# A helical minibinder against Immunity protein 63

The surface this binder covers runs along an exposed helix, with loops and a strand edge to one side and a loop near the C-terminus to the other. It belongs to an Immunity protein 63 domain-containing protein from Thalassospira.

Target sequence: MNDLEERIKECYARLNKRLSGKSGKFPFEFFIRDDAGYYHIEYNDSGKISFVGTDRGRDTCRYETYDVCELMYWIFKGAAFSRGQAYEFEHRHSTNDPRRIWFPKAVEEISKISPEWAERMKTEQEEILQVHPFVDDPFGVTKKDH

Starting binder: MEETEEEREERERLIKELEEYIKELEELIKEQRKLYKRLRKLLKNSGLMDAKTQRKFNKVYSEFRAVEYKILEVIYKIKITIKKLEK

Modelled complex:
């Protein structure tokens, strides 16, 4: 439905201004697949929204919701991750787990949009770390052998 | 000679294995340098202001980290092989 697309675009523009200082162009296609590893958006008559990642003509992930706010979280979580990773890339100084640097930086970035989203992301990161703890120097190549 | 035929053949096999790891390491470093340059270009052009650039950066960054992990693994294998040769 056209008014759902406009609601999504308007919400994106408002929140992107908080993150980057500019409303920016809405970067996702509706119903048009992007096989270069980018996302596109689908929706149906019941109001279900799908955030769809594709690669080489196949779905790699599909996140579904009825809530535009939830879609916005997924979109800006991705943007915050990219900003955190760019920061790590520019400030790397060891073979330590890079998530030690970019996890907290991503939380800082998304906090520009919402303190509640920052707390949510921090909790999600803590859950990831319970299953996949930090691994510094995974092969011991930087430590003296005994 | 003080070394047995079996010991000499094992040492020659380890040296050949070491040479193969060194060649693999060189190729991985070349690949990492290409990925590093791509990441630098992505940051220079837009500073991640554009969402498509953000996603491309994320993908190339993931490849860069995967290659770095493989480099560390090959370095580890080289260290093990050298220790076997020192025996």
């Amino acid at each position: 439905m056209n008014d759902l697309e406009e609601r999504i675009k308007e919400c994106y523009a408002r929140l992107n201004k908080r993150l980057s200082g500019k409303s920016g162009k809405f970067p996702f296609e509706f119903f048009i697949r992007d096989d270069a590893g980018y996302y596109h958006i689908e929706y149906n008559d019941s109001g279900k929204i799908s955030f769809v990642g594709t690669d080489r003509g196949r779905d790699t992930c599909r996140y579904e919701t009825y809530d535009v706010c939830e879609l916005m979280y997924w979109i800006f979580k991705g943007a915050a991750f990219s900003r955190g990773q760019a920061y790590e890339f520019e400030h790397r100084h060891s073979t330590n787990d890079p998530r030690r640097i970019w996890f907290p930086k991503a939380v800082e970035e998304i906090s520009k949009i919402s303190p509640e989203w920052a707390e949510r992301m921090k909790t999600e990161q803590e859950e990831i770390l319970q299953v996949h703890p930090f691994v510094d120097d995974p092969f011991g190549v930087t430590k003296k052998d005994h | 000679m003080e070394e047995t035929e079996e010991e000499r053949e094992e040492r020659e096999r380890l040296i050949k294995e070491l040479e193969e790891y060194i060649k693999e390491l060189e190729e991985l470093i070349k690949e990492q340098r290409k990925l590093y340059k791509r990441l630098r270009k992505l940051l220079k052009n837009s500073g991640l202001m554009d969402a498509k650039t953000q996603r491309k950066f994320n993908k190339v960054y993931s490849e860069f980290r995967a290659v770095e992990y493989k480099i560390l693994e090959v370095i580890y294998k080289i260290k093990i092989t050298i220790k076997k040769l020192e025996k």

The 87-residue binder touches the target mainly through its second helix, with help from its first. Every structure and change in binding here comes from computation, and none is confirmed by measurement. Each mutant is compared with the template, the best design so far. Substitutions are always in the binder.

## The C-terminal loop and the R92 region

Problem: What does K79→R do, late in helix 2?

Solution: Predicted binding is about the same. Lysine's salt bridge with target D145 gives way to hydrogen bonds with the G140 and V141 backbone and contact with V141, apparently an even trade.

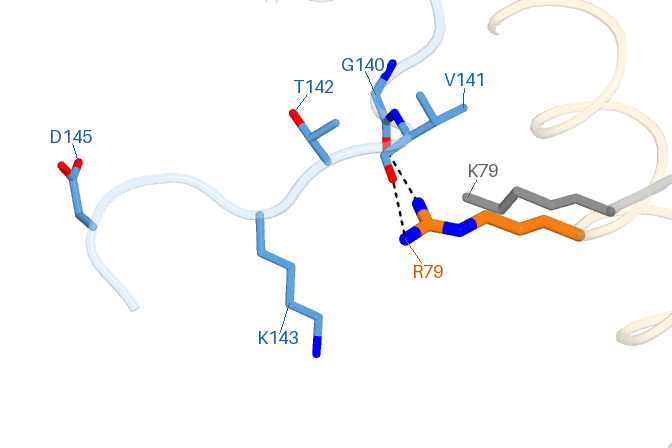
K79→R near target G140, V141 and D145, with the old side chain gray, the new one orange and target residues blue. In every panel, a dashed line is a polar contact in that particular model; the text counts only contacts that most of the models share.

Problem: How does R65→S fare, midway along helix 2?

Solution: The complex is predicted to be about as stable. Arginine forms a salt bridge with target E88 and touches P98, but also lies against the like-charged R92. Serine makes no lasting contact, so attraction and repulsion may cancel.

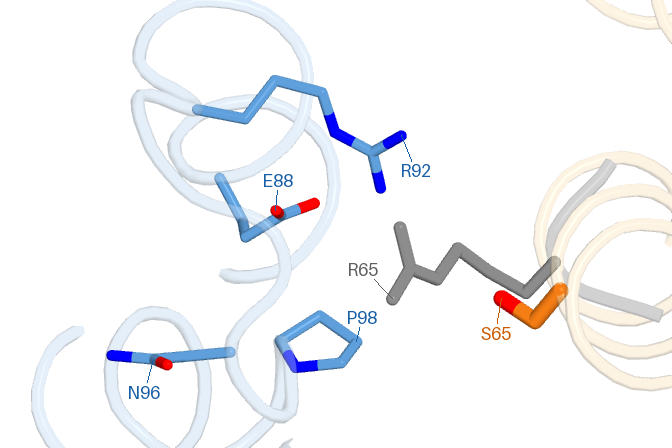
R65→S with target E88, R92 and P98.

Problem: What comes of L72→M, also in helix 2?

Solution: Predicted binding holds steady. Methionine keeps leucine's contacts with target P138 and F139 and reaches T95 and V141, perhaps paying for that reach with its flexibility.

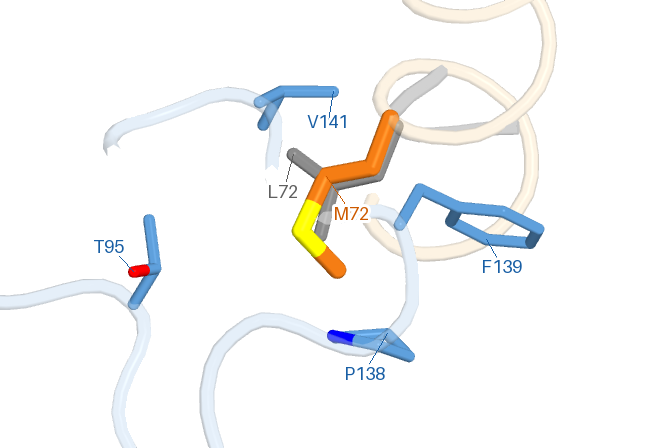
L72→M with target T95, P138, F139 and V141.

## The central helix and its flanking loops

Problem: What happens with L43→E in helix 1?

Solution: Predicted binding is weaker. Leucine rests against target F89 and E90. Glutamate loses the ring and brings a negative charge close to E90, both likely costs. The template stays.

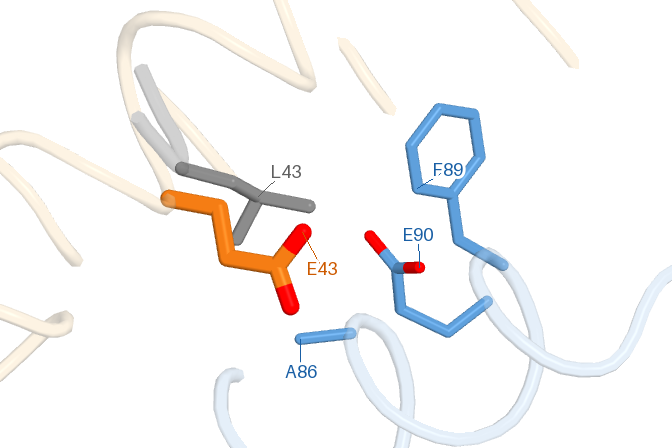
L43→E with target A86, F89 and E90.

Problem: How does Y76→K, late in helix 2, affect the complex?

Solution: It is predicted to destabilize it. Lysine still touches target F139 and even hydrogen bonds to its backbone, but a charged, flexible chain probably covers that ring less well than tyrosine does.

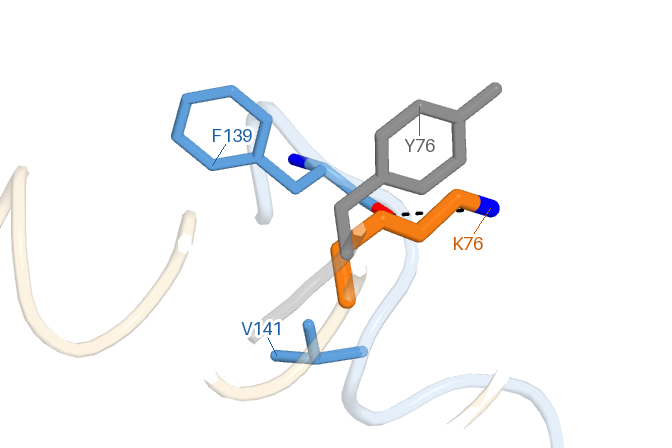
Y76→K with target F139 and V141.

Problem: What does K52→M do, early in helix 2?

Solution: Predicted binding shows no clear change. Lysine only grazes target P27 and Y38, and methionine only Y38, so little seems to be at stake.

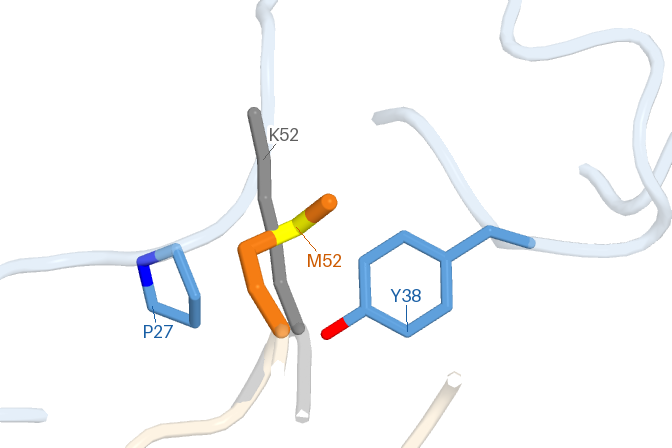
K52→M with target P27 and Y38.

Problem: How does F57→M fare in helix 2?

Solution: This mutant is a far poorer predicted binder. Phenylalanine lies across target Q85, A86 and F89, whereas methionine reaches S82 and A86. Being hydrophobic is evidently not enough, and the ring's broad shape probably matters.

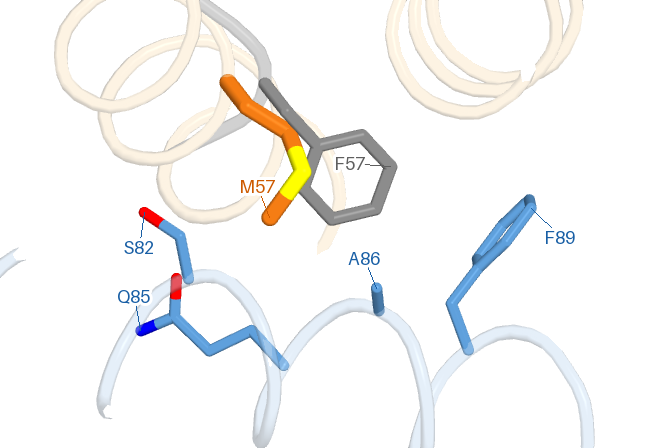
F57→M with target S82, Q85, A86 and F89.

Problem: Back in helix 1, what follows from L43→F?

Solution: Predicted binding is much weaker. The new ring meets target A86 and E90, but leucine's contact with F89 is gone, and binder F57 loses F89 too. The extra bulk may disturb this cluster.

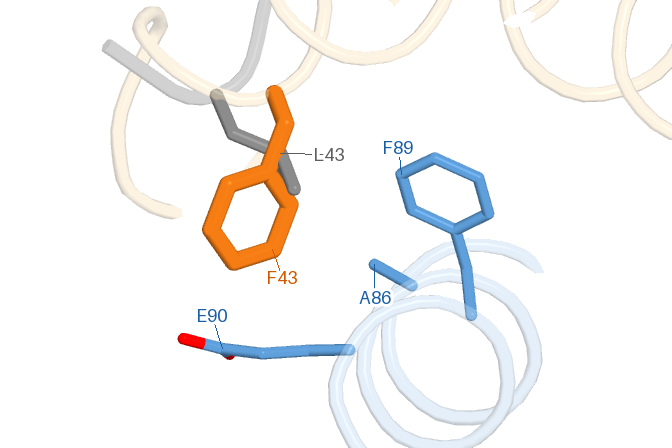
L43→F with target A86, F89 and E90.

Problem: What is the effect of Q54→L, early in helix 2?

Solution: It is predicted to leave stability much as it was. Leucine keeps the contacts with target A79 and S82. A backbone hydrogen bond to S82 disappears, apparently at little cost.

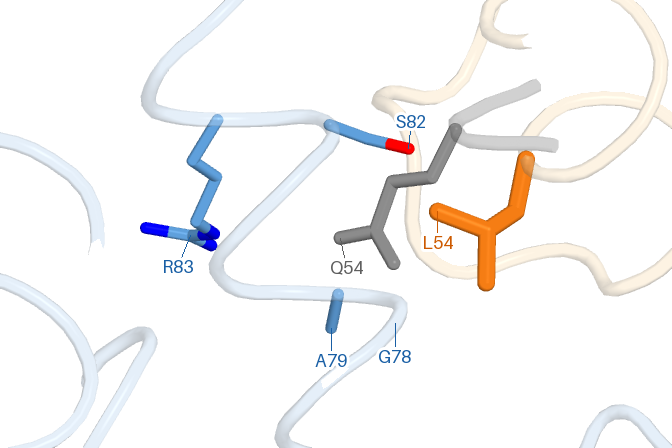
Q54→L with target A79 and S82.

## Around F139, F89 and the strand edge

Problem: What does the charge reversal E73→R do in helix 2?

Solution: Predicted binding barely moves. Both side chains touch target F139 without forming a salt bridge, which suggests that the sign of the charge matters little.

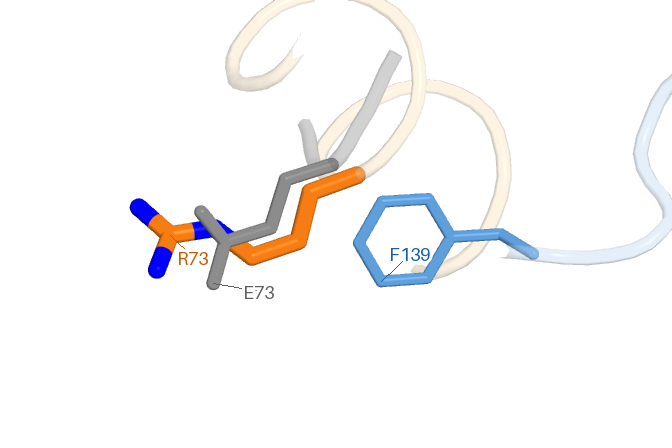
E73→R with target F139.

Problem: How does R40→K fare in helix 1?

Solution: The mutant is a comparable predicted binder. Lysine leans on target F89 as arginine does, offering a similarly long chain and the same charge.

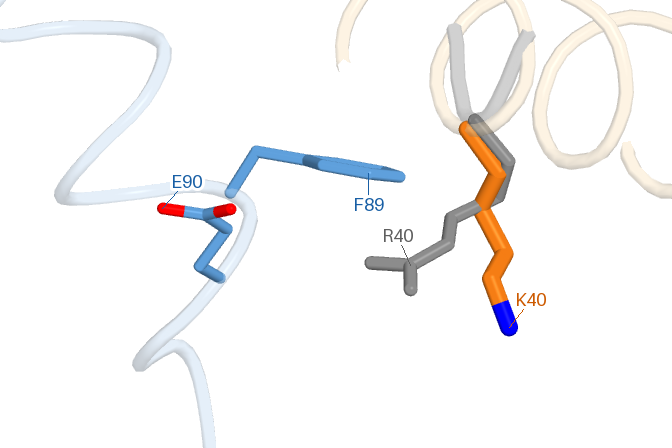
R40→K with target F89 and E90.

Problem: What comes of R55→H, early in helix 2?

Solution: Predicted binding is stronger, and this mutant becomes the template. Arginine touches target F28 and Y38. Histidine gives up F28, sits against Y38 and Y39, and hydrogen bonds to the G37 backbone. A compact polar ring seems to suit this aromatic strand edge.

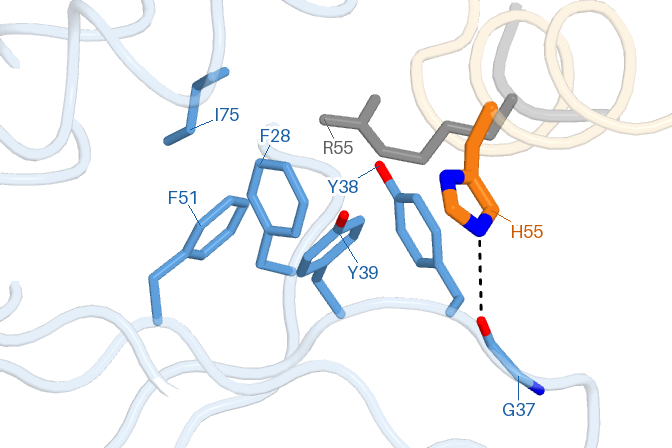
R55→H with target F28, G37, Y38 and Y39.

## Between the central helix and the C-terminal loop

Problem: With H55 in place, what does L43→F do?

Solution: It is again predicted to destabilize the complex, though less severely. Phenylalanine once more trades target F89 for A86 while keeping E90. Every replacement tried here loses F89, which suggests that leucine's fit against that ring counts.

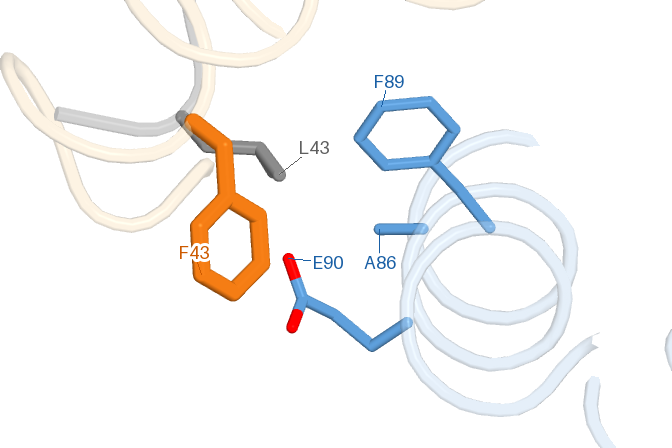
L43→F with target A86, F89 and E90.

Problem: How does Y76→F compare with the template?

Solution: Predicted binding is essentially unchanged. The ring still meets target F139, so tyrosine's hydroxyl appears dispensable.

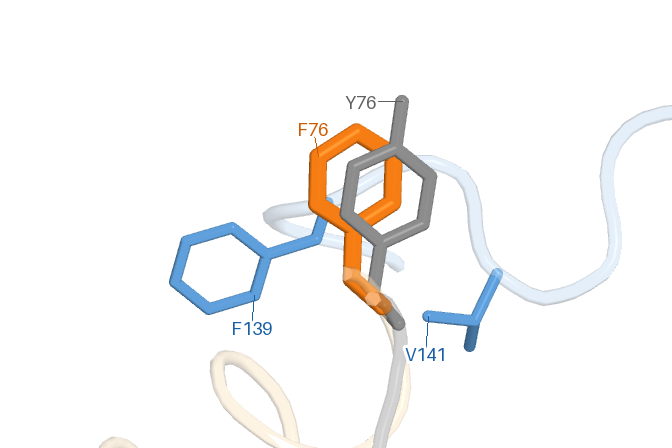
Y76→F with target F139 and V141.

Problem: What does K79→R do in the H55 template?

Solution: It is again a similar predicted binder. Here lysine already hydrogen bonds to the backbone of target V141. Arginine adds the G140 backbone and closer contact with V141, to no evident benefit.

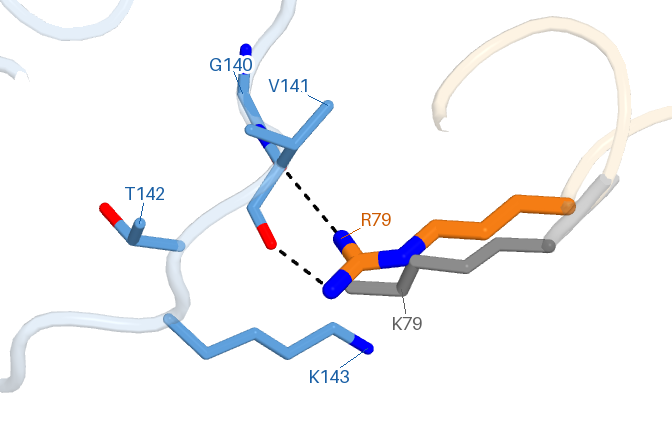
K79→R with target G140 and V141.

Problem: What happens with F57→S?

Solution: Predicted binding is far weaker. In this template phenylalanine covers target Q85 and A86, while serine merely brushes S82. As with methionine, the likely cause is losing a broad ring from the helix face.

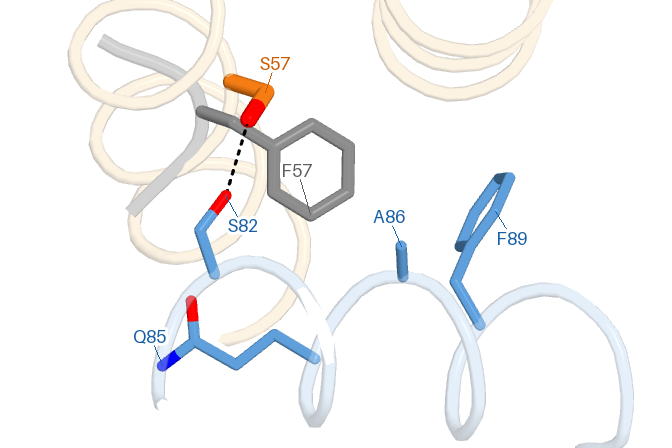
F57→S with target S82, Q85, A86 and F89.

Problem: How does Y76→W affect the complex?

Solution: Its predicted stability stays level. Tryptophan contacts target F139 just as tyrosine does. All the aromatic residues tried here behave alike and lysine falls short, so a ring appears to matter more than its size.

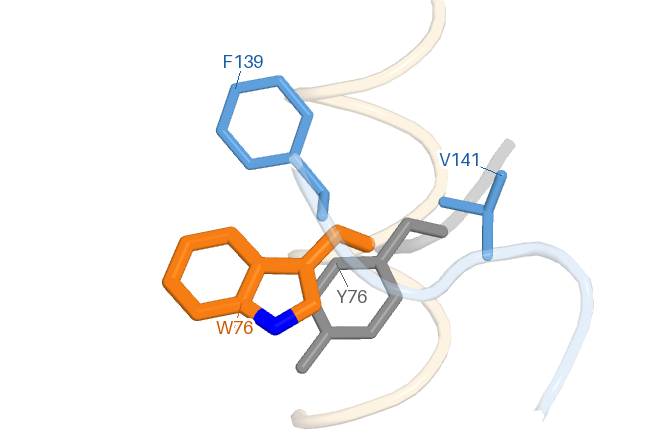
Y76→W with target F139 and V141.

Problem: What is the effect of N58→T in helix 2?

Solution: It is predicted to stabilize the complex, and the mutant becomes the template. Asparagine hydrogen bonds to target Q85. Threonine bonds to both S82 and Q85 and also nestles against Q85. Its short, branched side chain probably combines polar contact with a snugger fit.

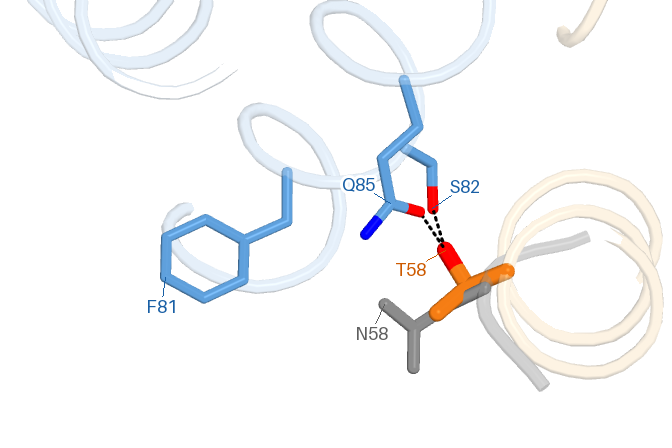
N58→T with target F81, S82 and Q85.

## What this surface wants

The best design carries R55→H/N58→T and is a better predicted binder than the start, with a confidently modelled interface.

Final binder: MEETEEEREERERLIKELEEYIKELEELIKEQRKLYKRLRKLLKNSGLMDAKTQHKFTKVYSEFRAVEYKILEVIYKIKITIKKLEK

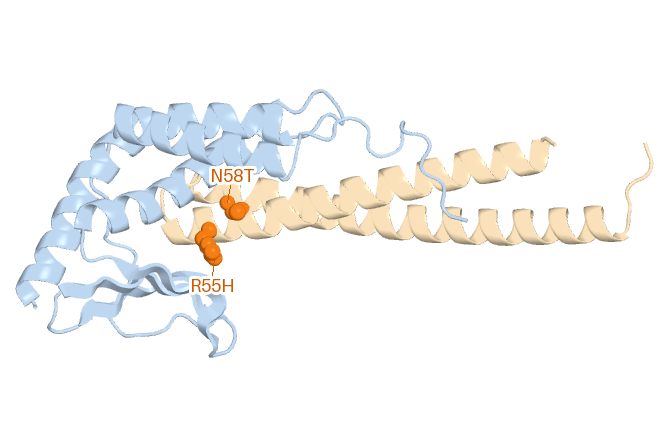
The final complex, with the target pale blue, the binder pale orange and the side chains changed by R55→H/N58→T as orange spheres.

The predictions favor a hydrophobic core on the target's central helix, with phenylalanine at binder position 57 and leucine at 43. Binder Y36, L39, Y61 and F64 also surround target F89, although none is varied here. Beside this core, they favor compact hydrogen-bonding side chains: histidine at 55 for target G37, Y38 and Y39, and threonine at 58 for target S82 and Q85. At binder position 76, tyrosine, phenylalanine and tryptophan all suit target F139.

Binder positions 40, 52, 54, 65, 72, 73 and 79 tolerate the substitutions tried, and extra contacts alone do not ensure stronger predicted binding. The predictions argue against losing the ring at 57, placing a bulky ring or a negative charge at 43, and putting lysine at 76.